Design review of a minibinder against an Actinomycetota response regulator

The target was a response regulator transcription factor from Actinomycetota, possibly a single domain of the full protein.

Target sequence: MVAPQEQKIRVLVVDDDPDFVEAAKVSLAVDRRIEVVGGAASGEEAVKQAAVLRPEVVAMDVVMPGLDGLEATRLIRKDQPECRVVLVSGSIFVERGDEGFEAARAAGASAYVVKSRAVLDLAEVVVSVARSTGNVPTSRPDPEPFSPPNTSR

Starting binder, 64 residues: GKRAQIRAEIDSVEDPEVLRQLLPAFRFPYKILGDISDEEFQQFLQRIREIGAELLRRRRARQQ

This is the structural model for those sequences.
């Protein structure tokens, strides 16, 4: 019997690389605080799946053919303001520095994770942004969930 | 090298169902080996071991 307070954070994982989707799903699924409710292979599918599954958090790849992750984030956030988005970015997006962060913030993302570190970092970032959503969504995400993972020291 | 270490980790997973669930996580690192440091790679391997242990623990709990 599952305890009543074990309400899991419902997460949708989005990336056009199926190996990444499955790696992220297994790394998230072993966290007792998280339930992976689905996966999507494109920005278009992500928008559709978010409407159907109503996840609390979407882990969204930035660079995808067609509708990219920034635009998909804008669409999901407009339709579901309570849905938090964690962007997952490759090294190129991170190397763009402040421009990448500003684009992510402008799209409405709550945080980001470097894709090469997602198996290590994504679960804690998901939990962090989900807890922060209890305070009210604003044009500025909570500083810690939006900040780069603290492994850059 | 890193490819050999990944293969060793795969070979060390004795439970077939745990291995099946972990295989996608092992395939992704081959795409980023040039982008991660040796330290990050070791952290990745340790994380995969932890995921595998938790998957095995859950299988055993369901059998009870």
């Amino acid at each position: 019997m599952v305890a009543p307070q074990e309400q899991k954070i419902r997460v949708l994982v989005v990336d056009d690389d199926p190996d990444f989707v499955e790696a992220a799903k297994v790394s998230l699924a072993v966290d007792r605080r998280i339930e992976v409710v689905g996966g999507a292979a494109s920005g278009e599918e992500a928008v559709k799946q978010a409407a159907v599954l109503r996840p609390e958090v979407v882990a969204m790849d930035v660079v995808m053919p067609g509708l990219d992750g920034l635009e998909a984030t804008r669409l999901i956030r407009k339709d579901q303001p309570e849905c938090r988005v964690v962007l997952v970015s490759g090294s190129i997006f991170v190397e763009r520095g402040d421009e990448g962060f500003e684009a992510a913030r402008a799209a409405g993302a709550s945080a980001y994770v470097v894709k090469s570190r997602a198996v290590l970092d994504l679960a804690e970032v998901v939990v962090s942004v989900a807890r922060s959503t209890g305070n009210v969504p604003t044009s500025r995400p909570d500083p810690e969930p939006f900040s780069p993972p603290n492994t850059s020291r | 090298g890193k490819r050999a270490q990944i293969r060793a980790e795969i070979d060390s997973v004795e439970d077939p169902e745990v291995l099946r669930q972990l295989l996608p996580a092992f395939r992704f690192p081959y795409k980023i080996l040039g982008d991660i440091s040796d330290e990050e790679f070791q952290q990745f391997l340790q994380r995969i071991r932890e995921i595998g242990a938790e998957l095995l623990r859950r299988r055993r709990a369901r059998q009870q």

The target's site combined an acidic patch (Asp17, Asp19), a largely nonpolar helical face (Phe20, Ala23, Val26, Val30) and a stretch from Lys115 to Leu120. The binder met it with its second and third helices. All structures and binding effects were computed, not measured. Each variant was built on and compared with the best design so far, called the reference.

The first variant combined R27H and I51L. Binder Arg27 had formed a salt bridge with target Asp19, while Ile51 lay against target Ser27 and Val30. The variant was predicted to perform worse than the reference. It had no reliable pose, so the cause was uncertain, though histidine is shorter than arginine and mostly uncharged.

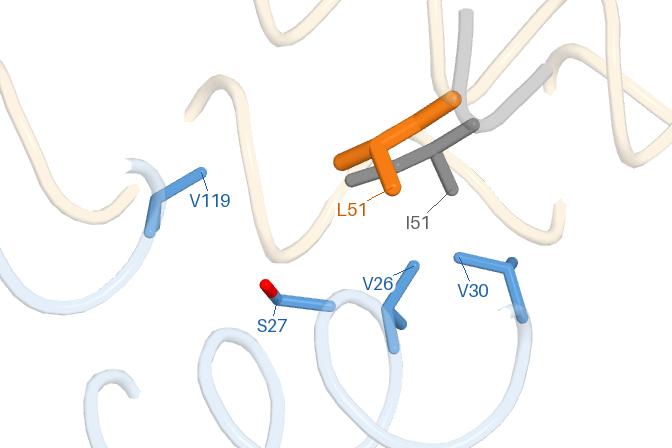
I51L beside target Val26, Ser27, Val30 and Val119, with the old side chain gray, the new one orange and target residues blue. Here and below, any dashes link polar atoms that lie close in one sampled model; the description keeps to bonds found in a majority of the models.

F28W and R58K came next. Binder Phe28 had rested on target Phe20 and Lys115. Arg58 had hydrogen-bonded to the target backbone at Ala29 and Val30, leaned on Val30 and sat near the like-charged Lys8. The pair seemed to leave predicted affinity where it was, and was not kept. Trp28 added target Ala23 to its contacts, suggesting room for a larger ring, while Lys58 retained only the Ala29 bond.

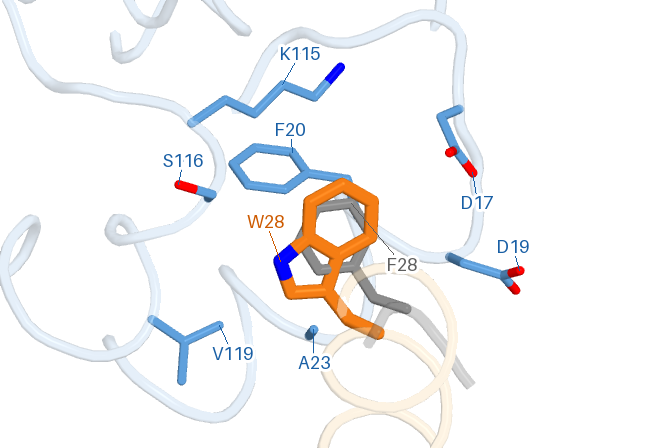
F28W among target Asp17, Asp19, Phe20, Ala23, Lys115, Ser116 and Val119.

R57W and R58M replaced two binder arginines near positive target residues, Arg32 and Lys8 respectively. Computed binding came out about equal to the reference, which stayed. Trp57 found no steady partner, and Met58 only grazed target Ala29 and Val30. Relief of repulsion may have offset the lost hydrogen bonds, or this end of the helix may have contributed little.

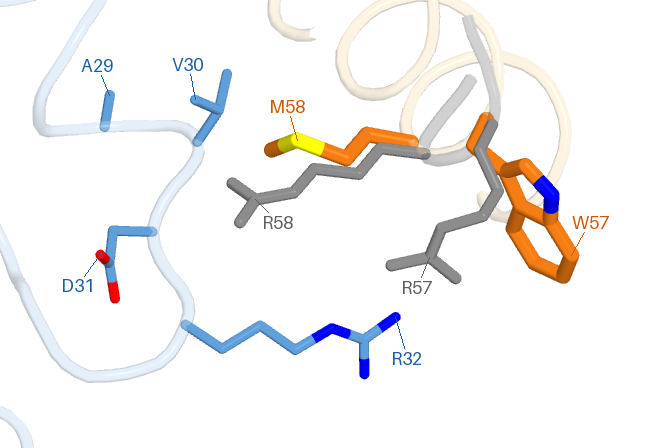
R57W and R58M near target Ala29, Val30, Asp31 and Arg32.

Another variant joined F44K, which replaced a ring lying on target Val119, with I51L and R58A at the binder's contacts around Val30. It showed a large loss of predicted affinity and could not be placed reliably. Since binder Arg58 had proved replaceable, the likelier causes were a charge beside nonpolar Val119 or the altered branching at position 51.

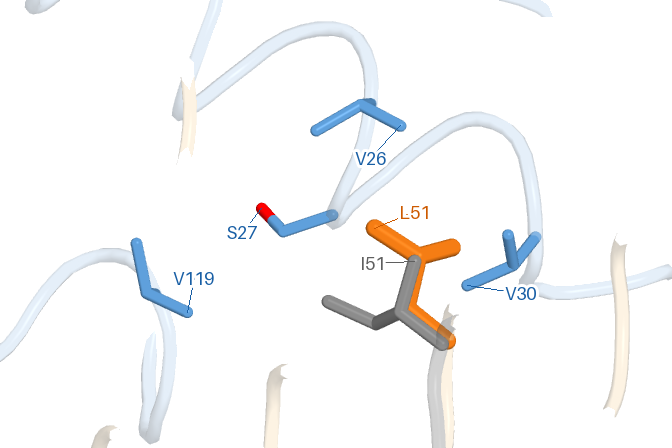
I51L with target Val26, Ser27, Val30 and Val119, the variant overlaid on the earlier pose.

F44L and L55Q changed the binder's contact with target Val119 and a leucine that covered target Val26 and Val30. This variant was probably a much weaker binder, and its pose was unresolved. A polar amide would be a poor match for two valines, although the substitutions were not separated.

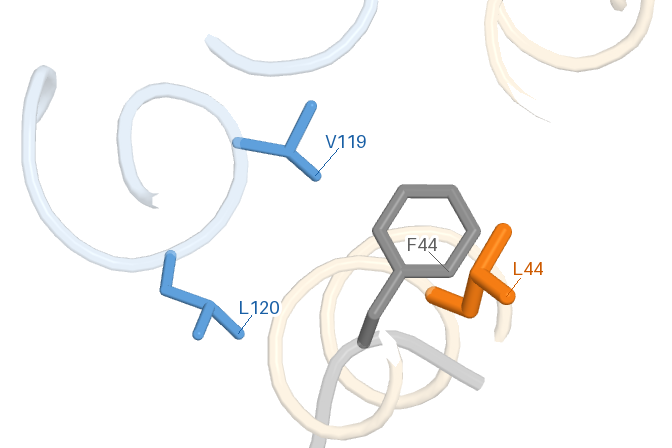
F44L with target Val119 and Leu120, the variant overlaid on the earlier pose.

A25S, F44A and R47M were tried together. Binder Ala25 had touched target Ala23, and Phe44 target Val119. Arg47 had lain across Val119 and Leu120 and hydrogen-bonded to the target backbone at Ser27 and Val119. The complex was expected to form far less readily, and no dependable pose emerged. Methionine cannot donate those bonds and alanine covers little surface, so several losses may have added up.

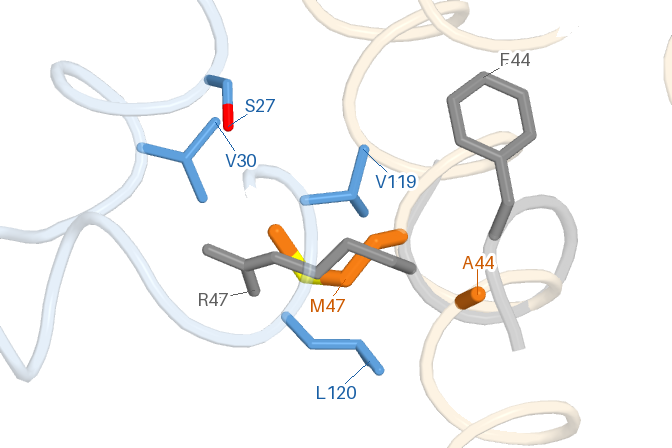
F44A and R47M near target Ser27, Val30, Val119 and Leu120.

K31R was paired with I51L. Binder Lys31 had formed salt bridges with target Asp17 and Asp19, and Ile51 had touched Ser27 and Val30. The variant performed worse in the prediction, without a trustworthy pose. Arginine preserved the charge, and every variant with Leu51 had lost ground, which cast suspicion on the leucine without isolating it.

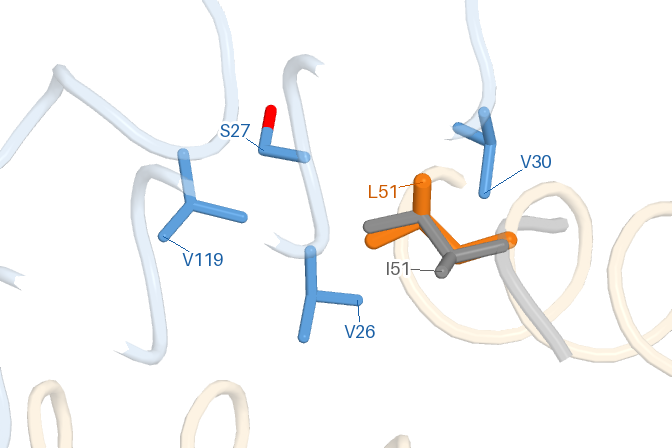
I51L against target Val26, Ser27, Val30 and Val119.

K31I and R58K changed the binder lysine between the two target aspartates and the arginine at the target's Ala29 backbone. Predicted affinity appeared far lower, and the pose was uncertain. R58K had been tolerated alongside F28W, pointing to the lost charge at position 31.

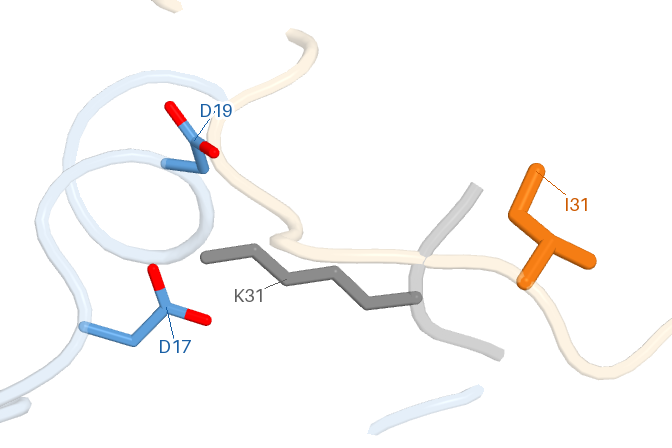
K31I with target Asp17 and Asp19, the variant overlaid on the earlier pose.

K31L and R58A put nonpolar side chains at the same two contacts. Modelled binding came out much weaker, again with no settled pose. Leucine, like isoleucine, offered the aspartates no counter-charge, a plausible shared cause.

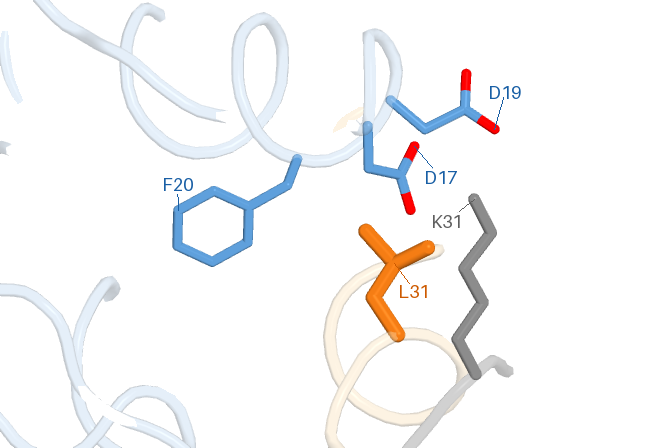
K31L near target Asp17, Asp19 and Phe20.

D35E altered a binder residue with no steady target contact, and F44T replaced the ring on target Val119. The variant showed a gain in predicted affinity and became the reference. Glu35 remained uninvolved, and Thr44 just brushed target Leu120. The contacts did not explain the gain, but a ring at position 44 was evidently dispensable.

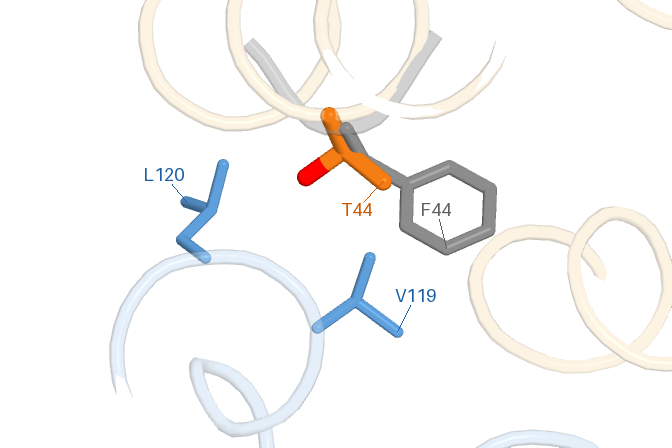
F44T beside target Val119 and Leu120.

R27K, K31L and I51D followed. In the new reference, binder Arg27 rested on target Asp19, Lys31 bridged both aspartates, and Ile51 touched Ser27 and Val30. The variant was probably the weaker binder. Lys27 formed a salt bridge with Asp19, but Leu31 made only packing contacts with Asp19 and Phe20, and Asp51 kept only Val30. Elsewhere, binder Pro24 and Ala25 reached target Val26, Phe28 traded Lys115 for Ala23, and Arg58 lost its Ala29 bond. Losing the double salt bridge and setting an acid against valine likely outweighed the additions.

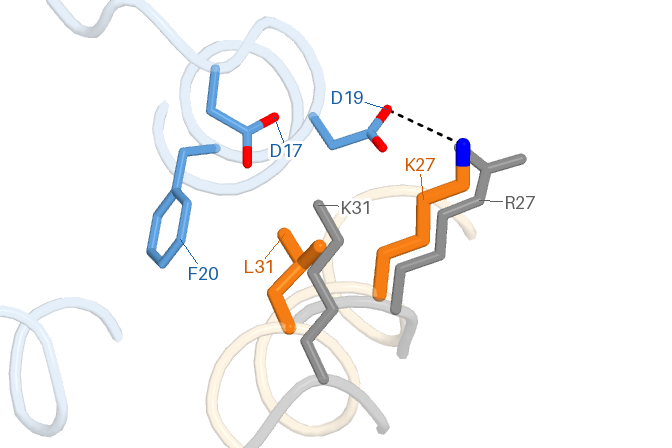
R27K and K31L with target Asp17, Asp19 and Phe20.

K2P changed a first-helix residue with no steady target contact, while T44Y replaced the threonine skimming target Leu120. The complex was expected to form more readily, and both substitutions were carried forward. Tyr44 lay on target Val119, and Pro2 stayed clear of the target. Restored packing may have helped, as may an effect of proline on the start of the helix.

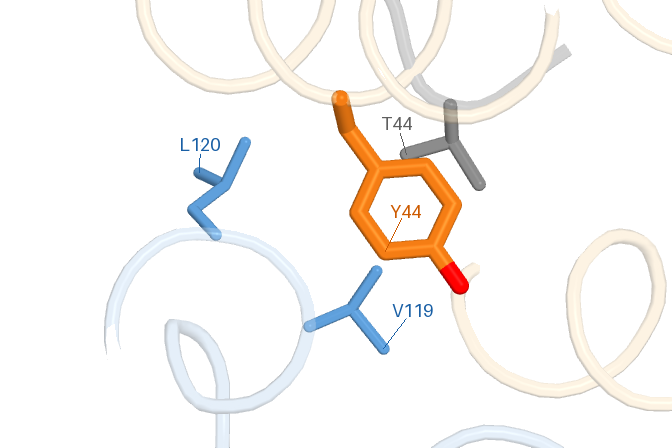
T44Y beside target Val119 and Leu120.

I32H and Q43K changed binder residues that had rested on target Ser116 and Leu120 respectively. The variant was predicted to perform far worse and lacked a credible pose. Histidine may have fitted poorly, or lysine may have been repelled by target Arg117.

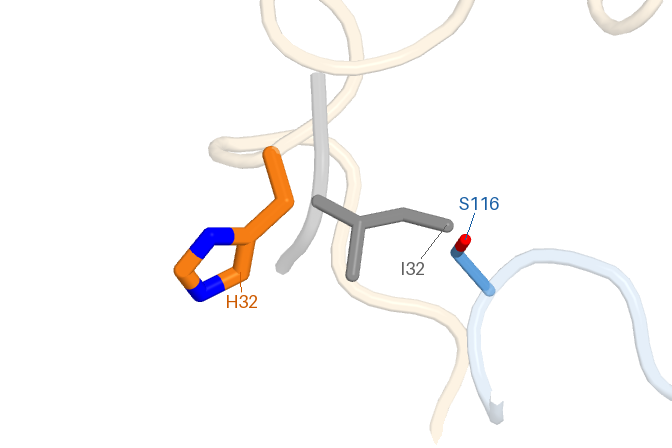
I32H with target Ser116, the variant overlaid on the earlier pose.

F28Y, S37K and R47S altered the binder's ring on target Phe20 and Lys115, a loop residue without steady contacts, and the arginine now resting on Leu120. Computed affinity seemed far lower, with no reliable pose. Because tryptophan had fitted at position 28, size alone was an unlikely cause. The added hydroxyl or the shortening of Arg47 was more plausible.

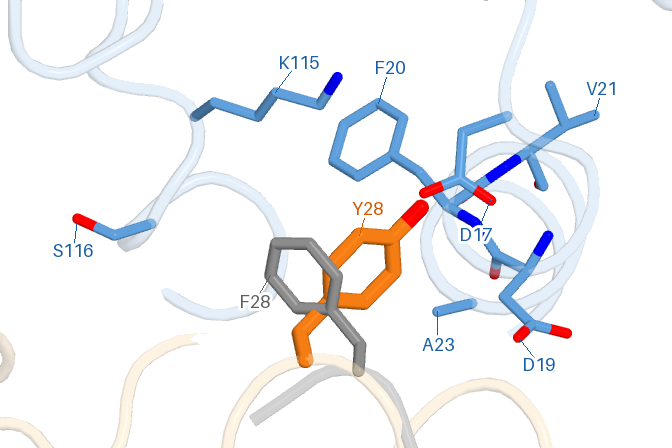
F28Y with target Asp17, Asp19, Phe20, Val21, Ala23, Lys115 and Ser116, the variant overlaid on the earlier pose.

F28I and E40M replaced that same ring and a binder glutamate paired with target Arg117. Predicted binding came out much weaker, and the binder shifted. Ile28 moved to target Ser116 and Val119, and Met40 hardly reached Arg117 and Leu120. Binder Ala25 gained target Asp19, and Phe26 gained Phe20 and Ala23. However, Pro24 left target Glu22, and the salt bridges from Arg27 to Asp19 and Lys31 to Asp17 disappeared. The ring and the acid may together have held the binder in register.

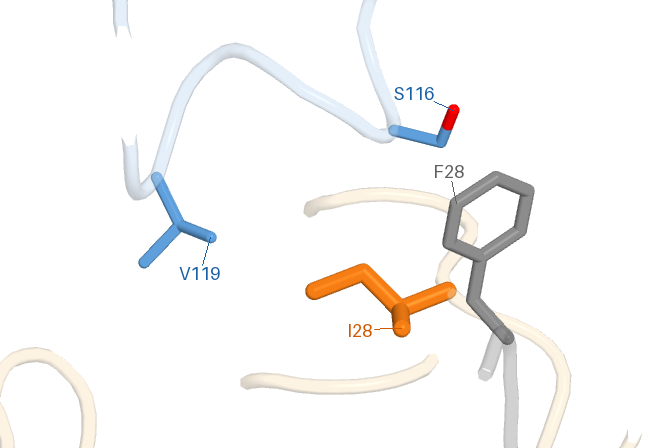
F28I with target Ser116 and Val119, the earlier binder overlaid on the new pose.

L23E and D38P changed binder residues without steady target contacts, and E40D shortened the partner of target Arg117. The variant gained predicted affinity and became the reference. Asp40 kept the salt bridge and also packed against Arg117, while binder Lys31 added packing on target Asp17. Glu23 and Pro38 made no steady contacts. A snugger ion pair may have helped, or proline may have steadied the start of the third helix.

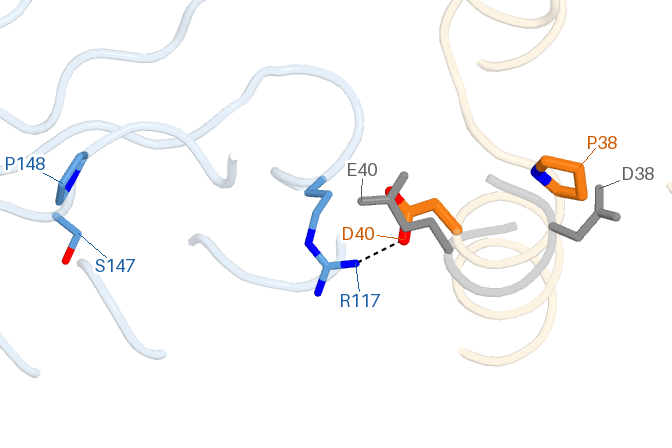
E40D and D38P near target Arg117, Ser147 and Pro148.

P29L replaced a second-helix proline with no steady target contact, and Y44T replaced the ring on target Val119. The variant was predicted to be a much stronger binder and was adopted. Thr44 still touched Val119, Leu29 found no target partner, and binder Lys31 lost its packing on Asp17. The contacts did not account for the gain. Removing proline may have regularized the helix, since exchanging threonine and tyrosine had accompanied gains in both directions.

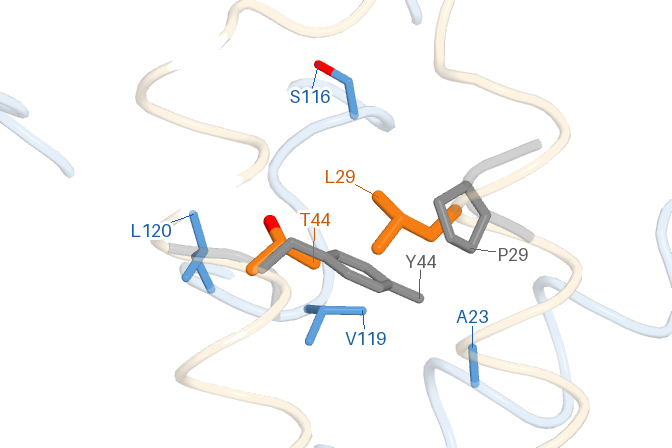
P29L and Y44T near target Ala23, Ser116, Val119 and Leu120.

That variant was the best overall, with a confidently modelled interface and far better predicted binding than the start. It carried K2P, L23E, P29L, D35E, D38P, E40D and F44T.

Final binder: GPRAQIRAEIDSVEDPEVLRQLEPAFRFLYKILGEISPEDFQQTLQRIREIGAELLRRRRARQQ

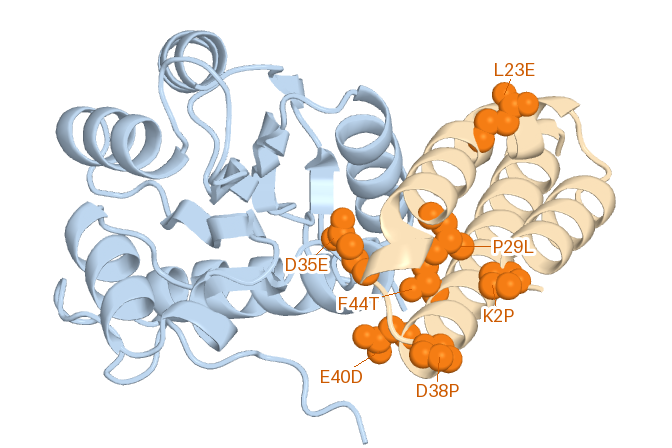
The final complex, with the target pale blue, the binder pale orange and side chains that differ from the start as orange spheres.

No substitution was tested alone, so the lessons rest on combinations. The predictions favored a binder with Lys31 and Arg27 facing target Asp17 and Asp19, phenylalanine or tryptophan at position 28 against Phe20, and an acid at position 40 paired with Arg117. They favored keeping Ile51 and Leu55 on the target's Val26 and Val30, Ile32 on Ser116, and Gln43 and Arg47 on Leu120. Binder position 44 accepted threonine or an aromatic ring beside target Val119, positions 57 and 58 were tolerant, and the largest gain came with Leu29 and Thr44 together. The predictions disfavored variants that removed the charge at binder position 31 or 40, replaced Arg47 or Ile51, or set charged or amide side chains against the target's valines.